# Side-chain replacements in a nanobody against a cytochrome c domain-containing protein

The target, a cytochrome c domain-containing protein from Gammaproteobacteria: MTVVLASAAIADAGAAPTSIGGGAYTEEQAAAGKALFDRSCSTCHNADYYKTVFQTWRGQPLLYLFEQVMSAMPADNPGSFSDVEYESIMAYVLQITGFPAGDAPLSYSNGTMEEIAIEPAS

The starting nanobody, numbered sequentially along the chain: QVQLVESGGGLVQAGGSLRLSCAASGSTSSIYVMGWYRQAPGKERELVAAIIVLRGRTYYADSVKGRFTISRDNAKNTVYLQMNSLKPEDTAVYYCAALTVDSPDFYWGQGTQVTVSS

The predicted pose of the binder on its target:
Amino acid sequence: MTVVLASAAIADAGAAPTSIGGGAYTEEQAAAGKALFDRSCSTCHNADYYKTVFQTWRGQPLLYLFEQVMSAMPADNPGSFSDVEYESIMAYVLQITGFPAGDAPLSYSNGTMEEIAIEPAS
Amino acid sequence: QVQLVESGGGLVQAGGSLRLSCAASGSTSSIYVMGWYRQAPGKERELVAAIIVLRGRTYYADSVKGRFTISRDNAKNTVYLQMNSLKPEDTAVYYCAALTVDSPDFYWGQGTQVTVSS
Repeated sequence: MTVVLASAAIADAGAAPTSIGGGAYTEEQAAAGKALFDRSCSTCHNADYYKTVFQTWRGQPLLYLFEQVMSAMPADNPGSFSDVEYESIMAYVLQITGFPAGDAPLSYSNGTMEEIAIEPAS
Repeated sequence: QVQLVESGGGLVQAGGSLRLSCAASGSTSSIYVMGWYRQAPGKERELVAAIIVLRGRTYYADSVKGRFTISRDNAKNTVYLQMNSLKPEDTAVYYCAALTVDSPDFYWGQGTQVTVSS
């Protein structure tokens, strides 16, 4: 069953992102995340898995996906990376599934992941 | 495969309290989020509260903050929703939900009716 909060349309320029389609991570975060992802998660989920998550969880907070990443990675000691490392991995996941980067860095500790909605990949 | 069974719903007067329970069974070791959603007639299902297994972080919808408390019994794979200071607008079917690290699908319980009379 899909529980739908209507996905926000693309926000106007200059506003904080309200969805993963609005530039919720920086290019720098994604670049750092690629190396971590490749070393730590070669047997984890691929881009197609995350695209399915984005379809199934549309309208849900990005926090749920972030917690999935923390609970799954690294496979031998889940939860052992720092918040910054997980933020970078999440940024890379958003990049490889086709979502745009922006100026606002992805941050776990400031509580904004509850306010950023998941939407399907295009 | 996860199965979720809710209990504890019922009829209560405004200002009263109820405690909902949700027991998870099956492949429960991969559950990383459990939570409660609710759906009133003619409305979309909305998140009420969630608890993150790994770090115990909780999340609440603004409409229930300070009145509802989610908690989890790790040993029993059971999550609870303590609902205090209930209002007629809390009337809904309450659904337990779970997410696992292995699947993108939400697992849902069958729902339990909560009715708050004025």

All structures and binding effects here are inferred by computation, not observed in experiments.

## 1. T100->I

Problem: Is T100->I, in the binder's CDR3, worth making?

Solution: Probably, yes. A large gain in binding is predicted. Neither threonine nor isoleucine touches the target steadily, so the benefit may be indirect. Elsewhere, binder I52 and F106 gain contact with target L63 and T56 respectively, while binder V101 loses its backbone hydrogen bond to target Q68. This candidate becomes the parent sequence.

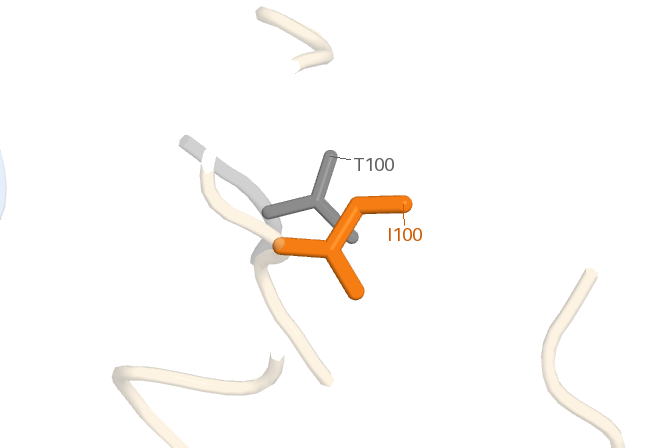
T100->I, with the old side chain gray and the new one orange; target residues, blue in close-ups, are too distant to appear here. Each close-up shows one of several predicted models, with close polar atoms joined by dashes; some don't hold up in repeat predictions, and the text doesn't count them.

## 2. R57->N

Problem: Does R57->N, in CDR2, weaken the interaction with the target?

Solution: Yes, it is predicted to weaken it greatly. The binder's arginine lies against target L63 and Y108, hydrogen-bonds to the Y108 backbone and forms a salt bridge with target E114. With asparagine, no reliable pose emerges, plausibly because a short, neutral side chain lacks both the reach and the charge. The parent sequence stays.

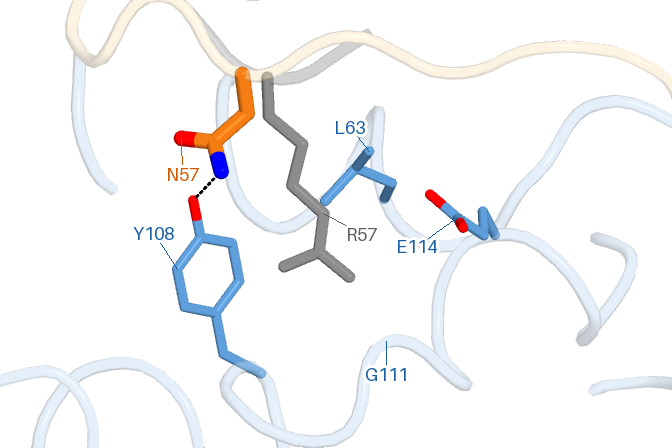
R57->N beside target L63, Y108, G111 and E114.

## 3. Y32->K and F106->W

Problem: Does a candidate with Y32->K in CDR1 and F106->W in CDR3 lose affinity?

Solution: Yes, a large loss is predicted. Binder Y32 normally rests on target W57, E67, Q68 and S71, and binder F106 on target T56, W57 and Y64. The candidate cannot be placed with confidence. Lysine removes one ring and tryptophan enlarges the other, but their effects cannot be separated. Neither is kept.

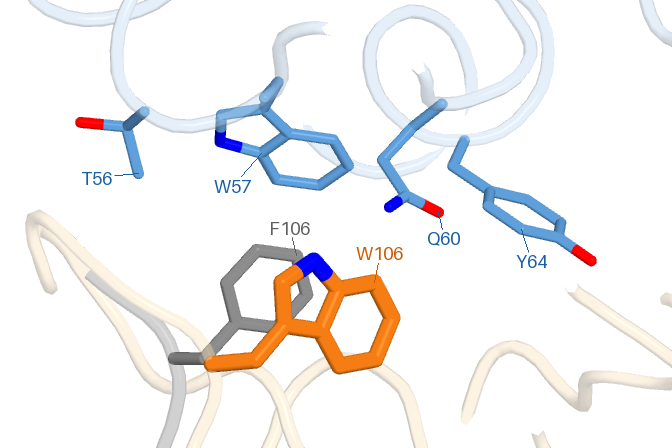
F106->W beside target T56, W57, Q60 and Y64.

## 4. I52->G and L54->F

Problem: Should I52->G with L54->F, both in CDR2, count as a gain-of-binding candidate?

Solution: Yes, the computed gain is large. Binder I52 presses on target L63 and E67, which glycine only grazes. Binder F54 keeps leucine's contact with target M70 and its backbone hydrogen bond to E67, and also reaches S71 and the loop residue G79. The ring may cover more surface while glycine gives the binder's loop room, though neither is tested alone. This becomes the parent sequence, with I100 retained.

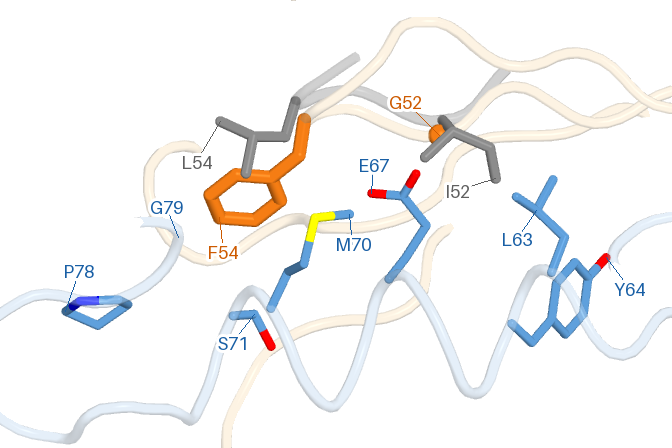
I52->G and L54->F among target L63, Y64, E67, M70, S71, P78 and G79.

## 5. Y32->F

Problem: Would Y32->F make the binder better?

Solution: Probably not; it looks far worse in the prediction. Phenylalanine still meets target W57, E67 and Q68 but loses S71. Binder F54 also leaves S71, and binder Y37 and F106 lose interactions with target Y64. Only a hydroxyl is removed, so that group may help seat the binder, although no hydrogen bond is identified for it. The parent sequence is unchanged.

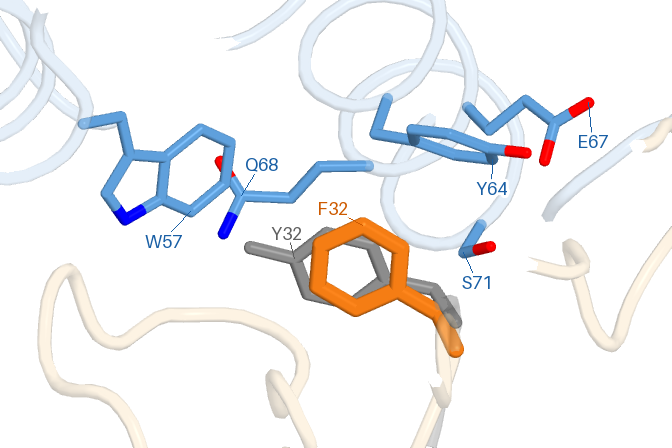
Y32->F near target W57, Y64, E67, Q68 and S71.

## 6. Y32->F and F54->L

Problem: What about pairing Y32->F with F54->L? Is that worthwhile?

Solution: Probably not; binding is predicted to fall. Binder F32 here keeps the tyrosine's partners. Binder L54 holds target M70 but gives up S71, G79 and the backbone hydrogen bond to E67. The drop is milder than with Y32->F alone, which the contacts do not explain, so it cannot simply be blamed on leucine. Both replacements are dropped.

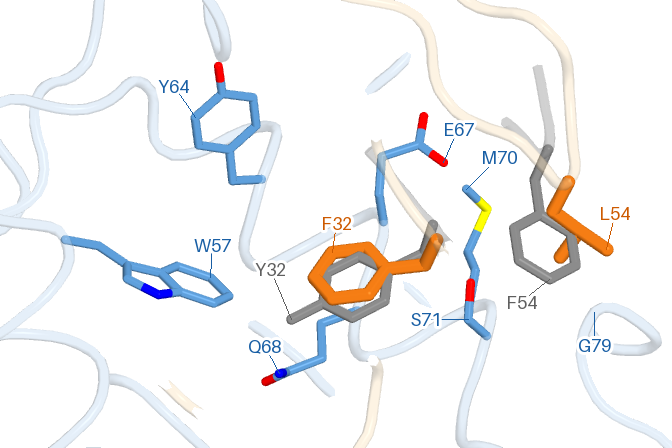
Y32->F and F54->L with target W57, Y64, E67, Q68, M70, S71 and G79.

## 7. V33->R

Problem: Does V33->R, in CDR1, weaken the interaction?

Solution: Yes, sharply, according to the prediction. Like valine, arginine touches target Y64 and E67, and it adds a salt bridge to E67, but binder A50 loses contact with Y64. Fitting a long, charged group into this spot may cost more than the salt bridge repays. V33 stays.

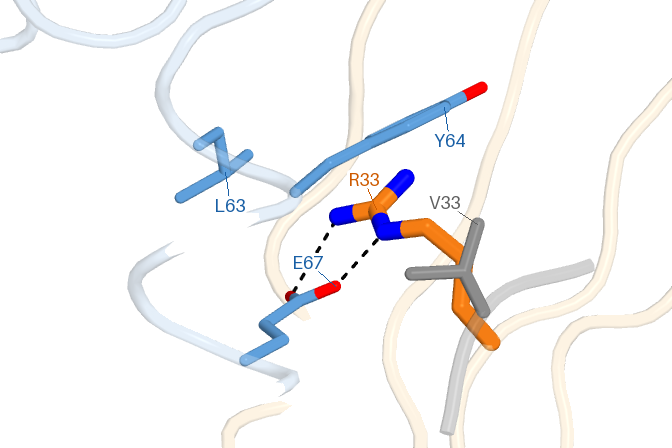
V33->R next to target L63, Y64 and E67.

## 8. R55->L

Problem: Does the R55->L candidate, altered in CDR2, lose affinity?

Solution: Yes, its expected affinity falls steeply. Binder R55 lies along target M70 and Y108 and pairs with the negative charge of D83. Leucine offers a hydrophobic surface but cannot form that salt bridge, which may be why no dependable pose is found. R55 stays.

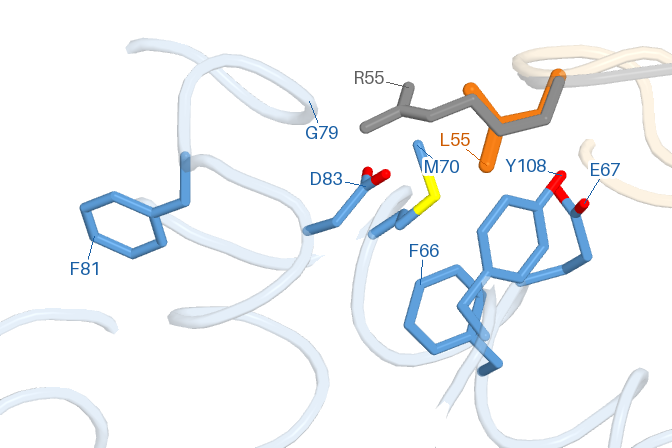
R55->L amid target F66, E67, M70, G79, F81, D83 and Y108.

## 9. L99->E

Problem: Should L99->E, in CDR3, be considered a gain-of-binding replacement?

Solution: No, a large loss is computed. Binder L99 touches the rings of target W57 and Y64, whereas glutamate keeps only W57. Target Y64 trades its hydrogen bond with binder Y37 for backbone hydrogen bonds involving binder A50, R57 and Y59. Leucine's shape and nonpolar surface probably suit these rings better. L99 stays.

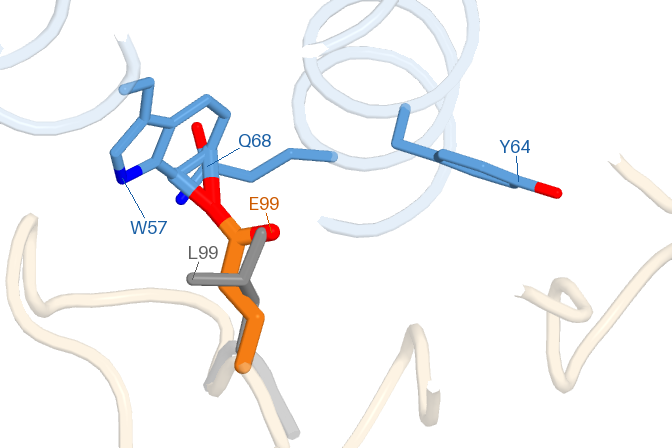
L99->E by target W57, Y64 and Q68.

## 10. Y32->L and R57->Y

Problem: Would Y32->L together with R57->Y make the binder better?

Solution: Probably not; the prediction is much worse, and the pose is uncertain. Binder position 32 loses the ring that meets target W57, E67, Q68 and S71, and binder position 57 loses the charge that pairs with target E114. Either could account for the result. Neither is carried forward.

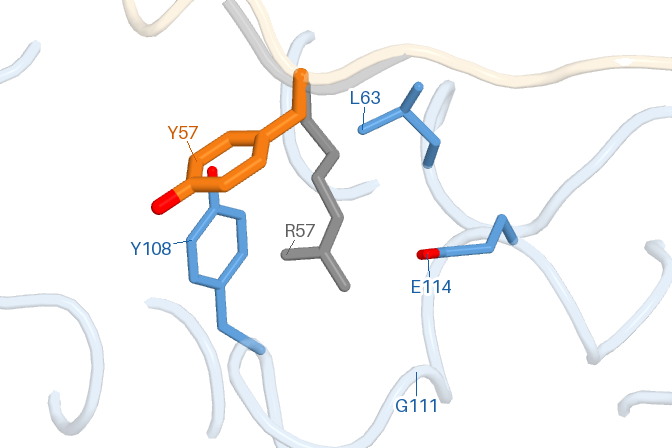
R57->Y laid onto the earlier design's pose, with target L63, Y108, G111 and E114.

## 11. Y32->S

Problem: Is Y32->S worth trying?

Solution: Probably not; predicted binding drops a long way. Serine leaves target W57 and only brushes E67, Q68 and S71, despite which binder I100 gains a backbone hydrogen bond to Q68. Taken with Y32->F, this suggests that the site needs both ring and hydroxyl. Y32 stays.

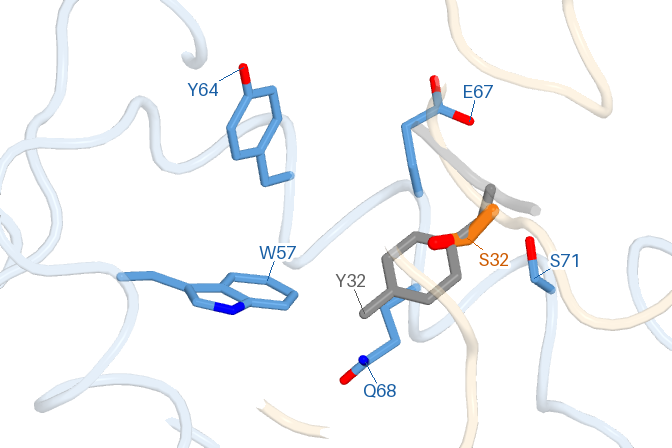
Y32->S facing target W57, Y64, E67, Q68 and S71.

## 12. V33->I

Problem: Does V33->I weaken the interaction?

Solution: No, the modelled interaction is essentially unaffected. Both branched, nonpolar side chains sit against target Y64 and E67. The extra carbon seems to be tolerated without adding anything, and the parent sequence keeps valine.

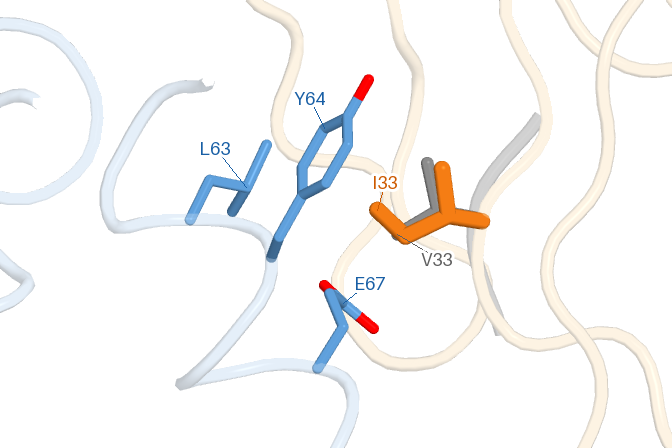
V33->I alongside target L63, Y64 and E67.

## 13. V33->N

Problem: Does the V33->N candidate lose affinity?

Solution: Yes, it is predicted to lose a great deal. Asparagine still touches target Y64 but replaces valine's packing against E67 with a hydrogen bond. As with arginine, a polar link to E67 brings no net benefit, suggesting a preference for compact, nonpolar side chains. It is not kept.

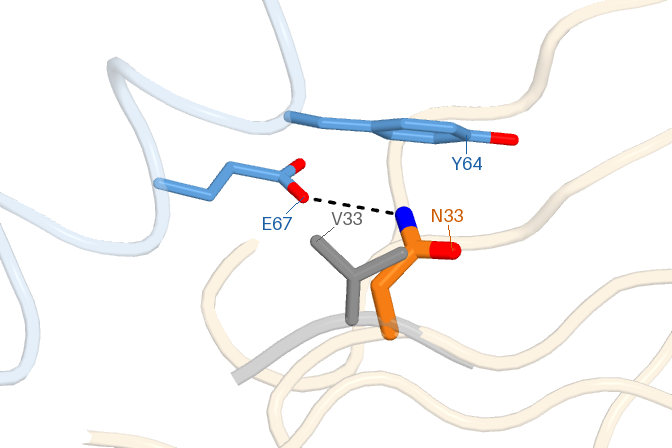
V33->N with target Y64 and E67.

## 14. L99->I and P104->M

Problem: Should L99->I with P104->M, both in CDR3, count as a gain-of-binding candidate?

Solution: No, binding is expected to fall heavily. Binder I99 keeps target W57 but loses Y64, whose hydrogen bonds rearrange as they do with L99->E. Binder M104 touches target V53 but lacks proline's backbone hydrogen bond to target T56. Altered branching or a more flexible loop could be responsible. Both are set aside.

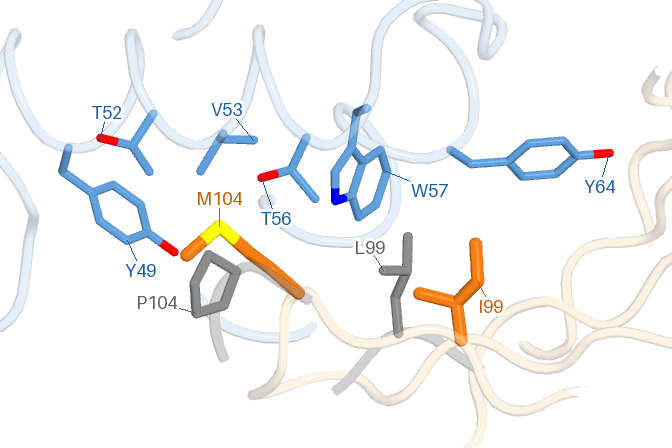
L99->I and P104->M near target Y49, T52, V53, T56, W57 and Y64.

## 15. Y32->T and R55->Y

Problem: Would Y32->T plus R55->Y improve the binder?

Solution: Probably not; it is modelled as far worse. Binder T32 keeps only a glancing contact with target Q68. Binder Y55 meets target E67 and M70 but loses Y108 and the D83 salt bridge. The whole pose shifts, perhaps because both anchors are disturbed. The parent sequence stands.

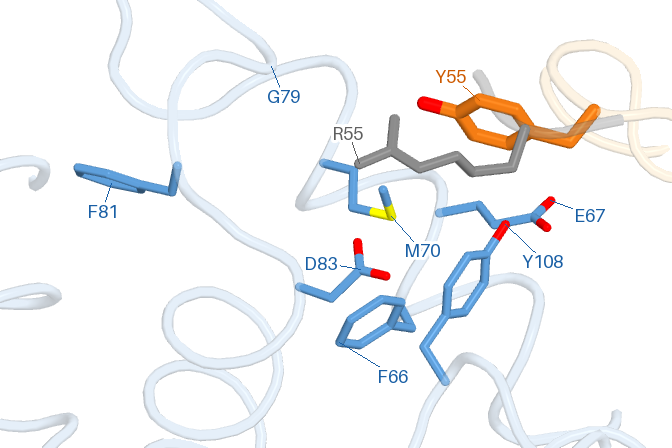
R55->Y among target F66, E67, M70, G79, F81, D83 and Y108.

## 16. G52->L and V101->R

Problem: Are G52->L in CDR2 and V101->R in CDR3 worth making together?

Solution: Probably not; a steep fall in binding is predicted. Binder L52 packs against target L63, Y64 and E67, where glycine makes little contact, and binder R101 firms up valine's faint touch on target S71. These added contacts do not explain the loss, though crowding is possible. Neither replacement is kept.

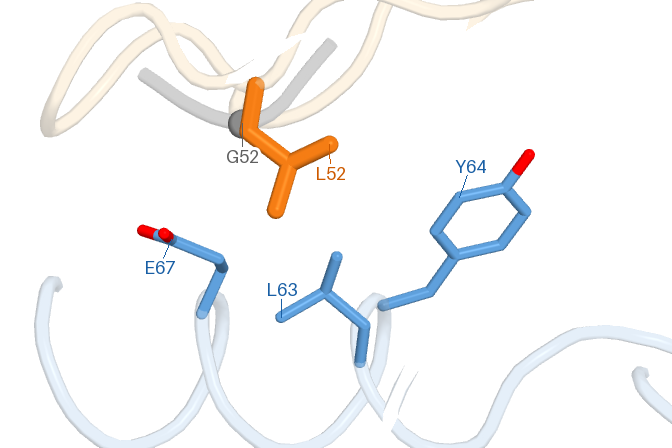
G52->L beside target L63, Y64 and E67.

## What the predictions favor

The best design is candidate 4, carrying T100->I, I52->G and L54->F. It is predicted to bind far better than the start, with a confidently modelled interface.

Its sequence: QVQLVESGGGLVQAGGSLRLSCAASGSTSSIYVMGWYRQAPGKERELVAAIGVFRGRTYYADSVKGRFTISRDNAKNTVYLQMNSLKPEDTAVYYCAALIVDSPDFYWGQGTQVTVSS

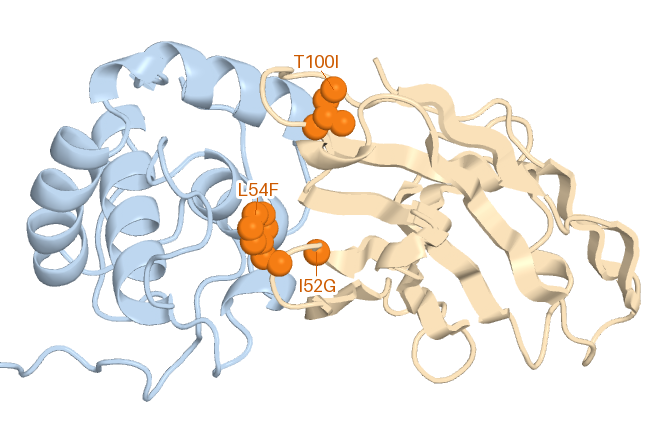
The final complex, with the target pale blue, the binder pale orange and the side chains that differ from the start as orange spheres.

On the target's helical surface around W57, Y64, E67 and S71, the predictions favor closely fitted aromatic and nonpolar side chains. The binder supplies tyrosine at 32, valine or isoleucine at 33 and leucine at 99. Its F106 and P104 are also worth retaining, though they are only replaced in pairs with other residues, and framework Y37 hydrogen-bonds to target Q60 and Y64.

In the binder's CDR2, the predictions favor long, positive side chains, with R55 reaching target D83 and R57 reaching target E114. They also favor binder G52 and F54 as a pair, with the ring over target M70, S71 and G79, and isoleucine at binder position 100 despite its lack of steady contact.

The changes to avoid in the binder are removing either part of Y32's ring and hydroxyl, neutralizing either CDR2 arginine, and placing polar or charged groups at 33 or 99. An added salt bridge, hydrogen bond or packing contact does not by itself improve predicted binding.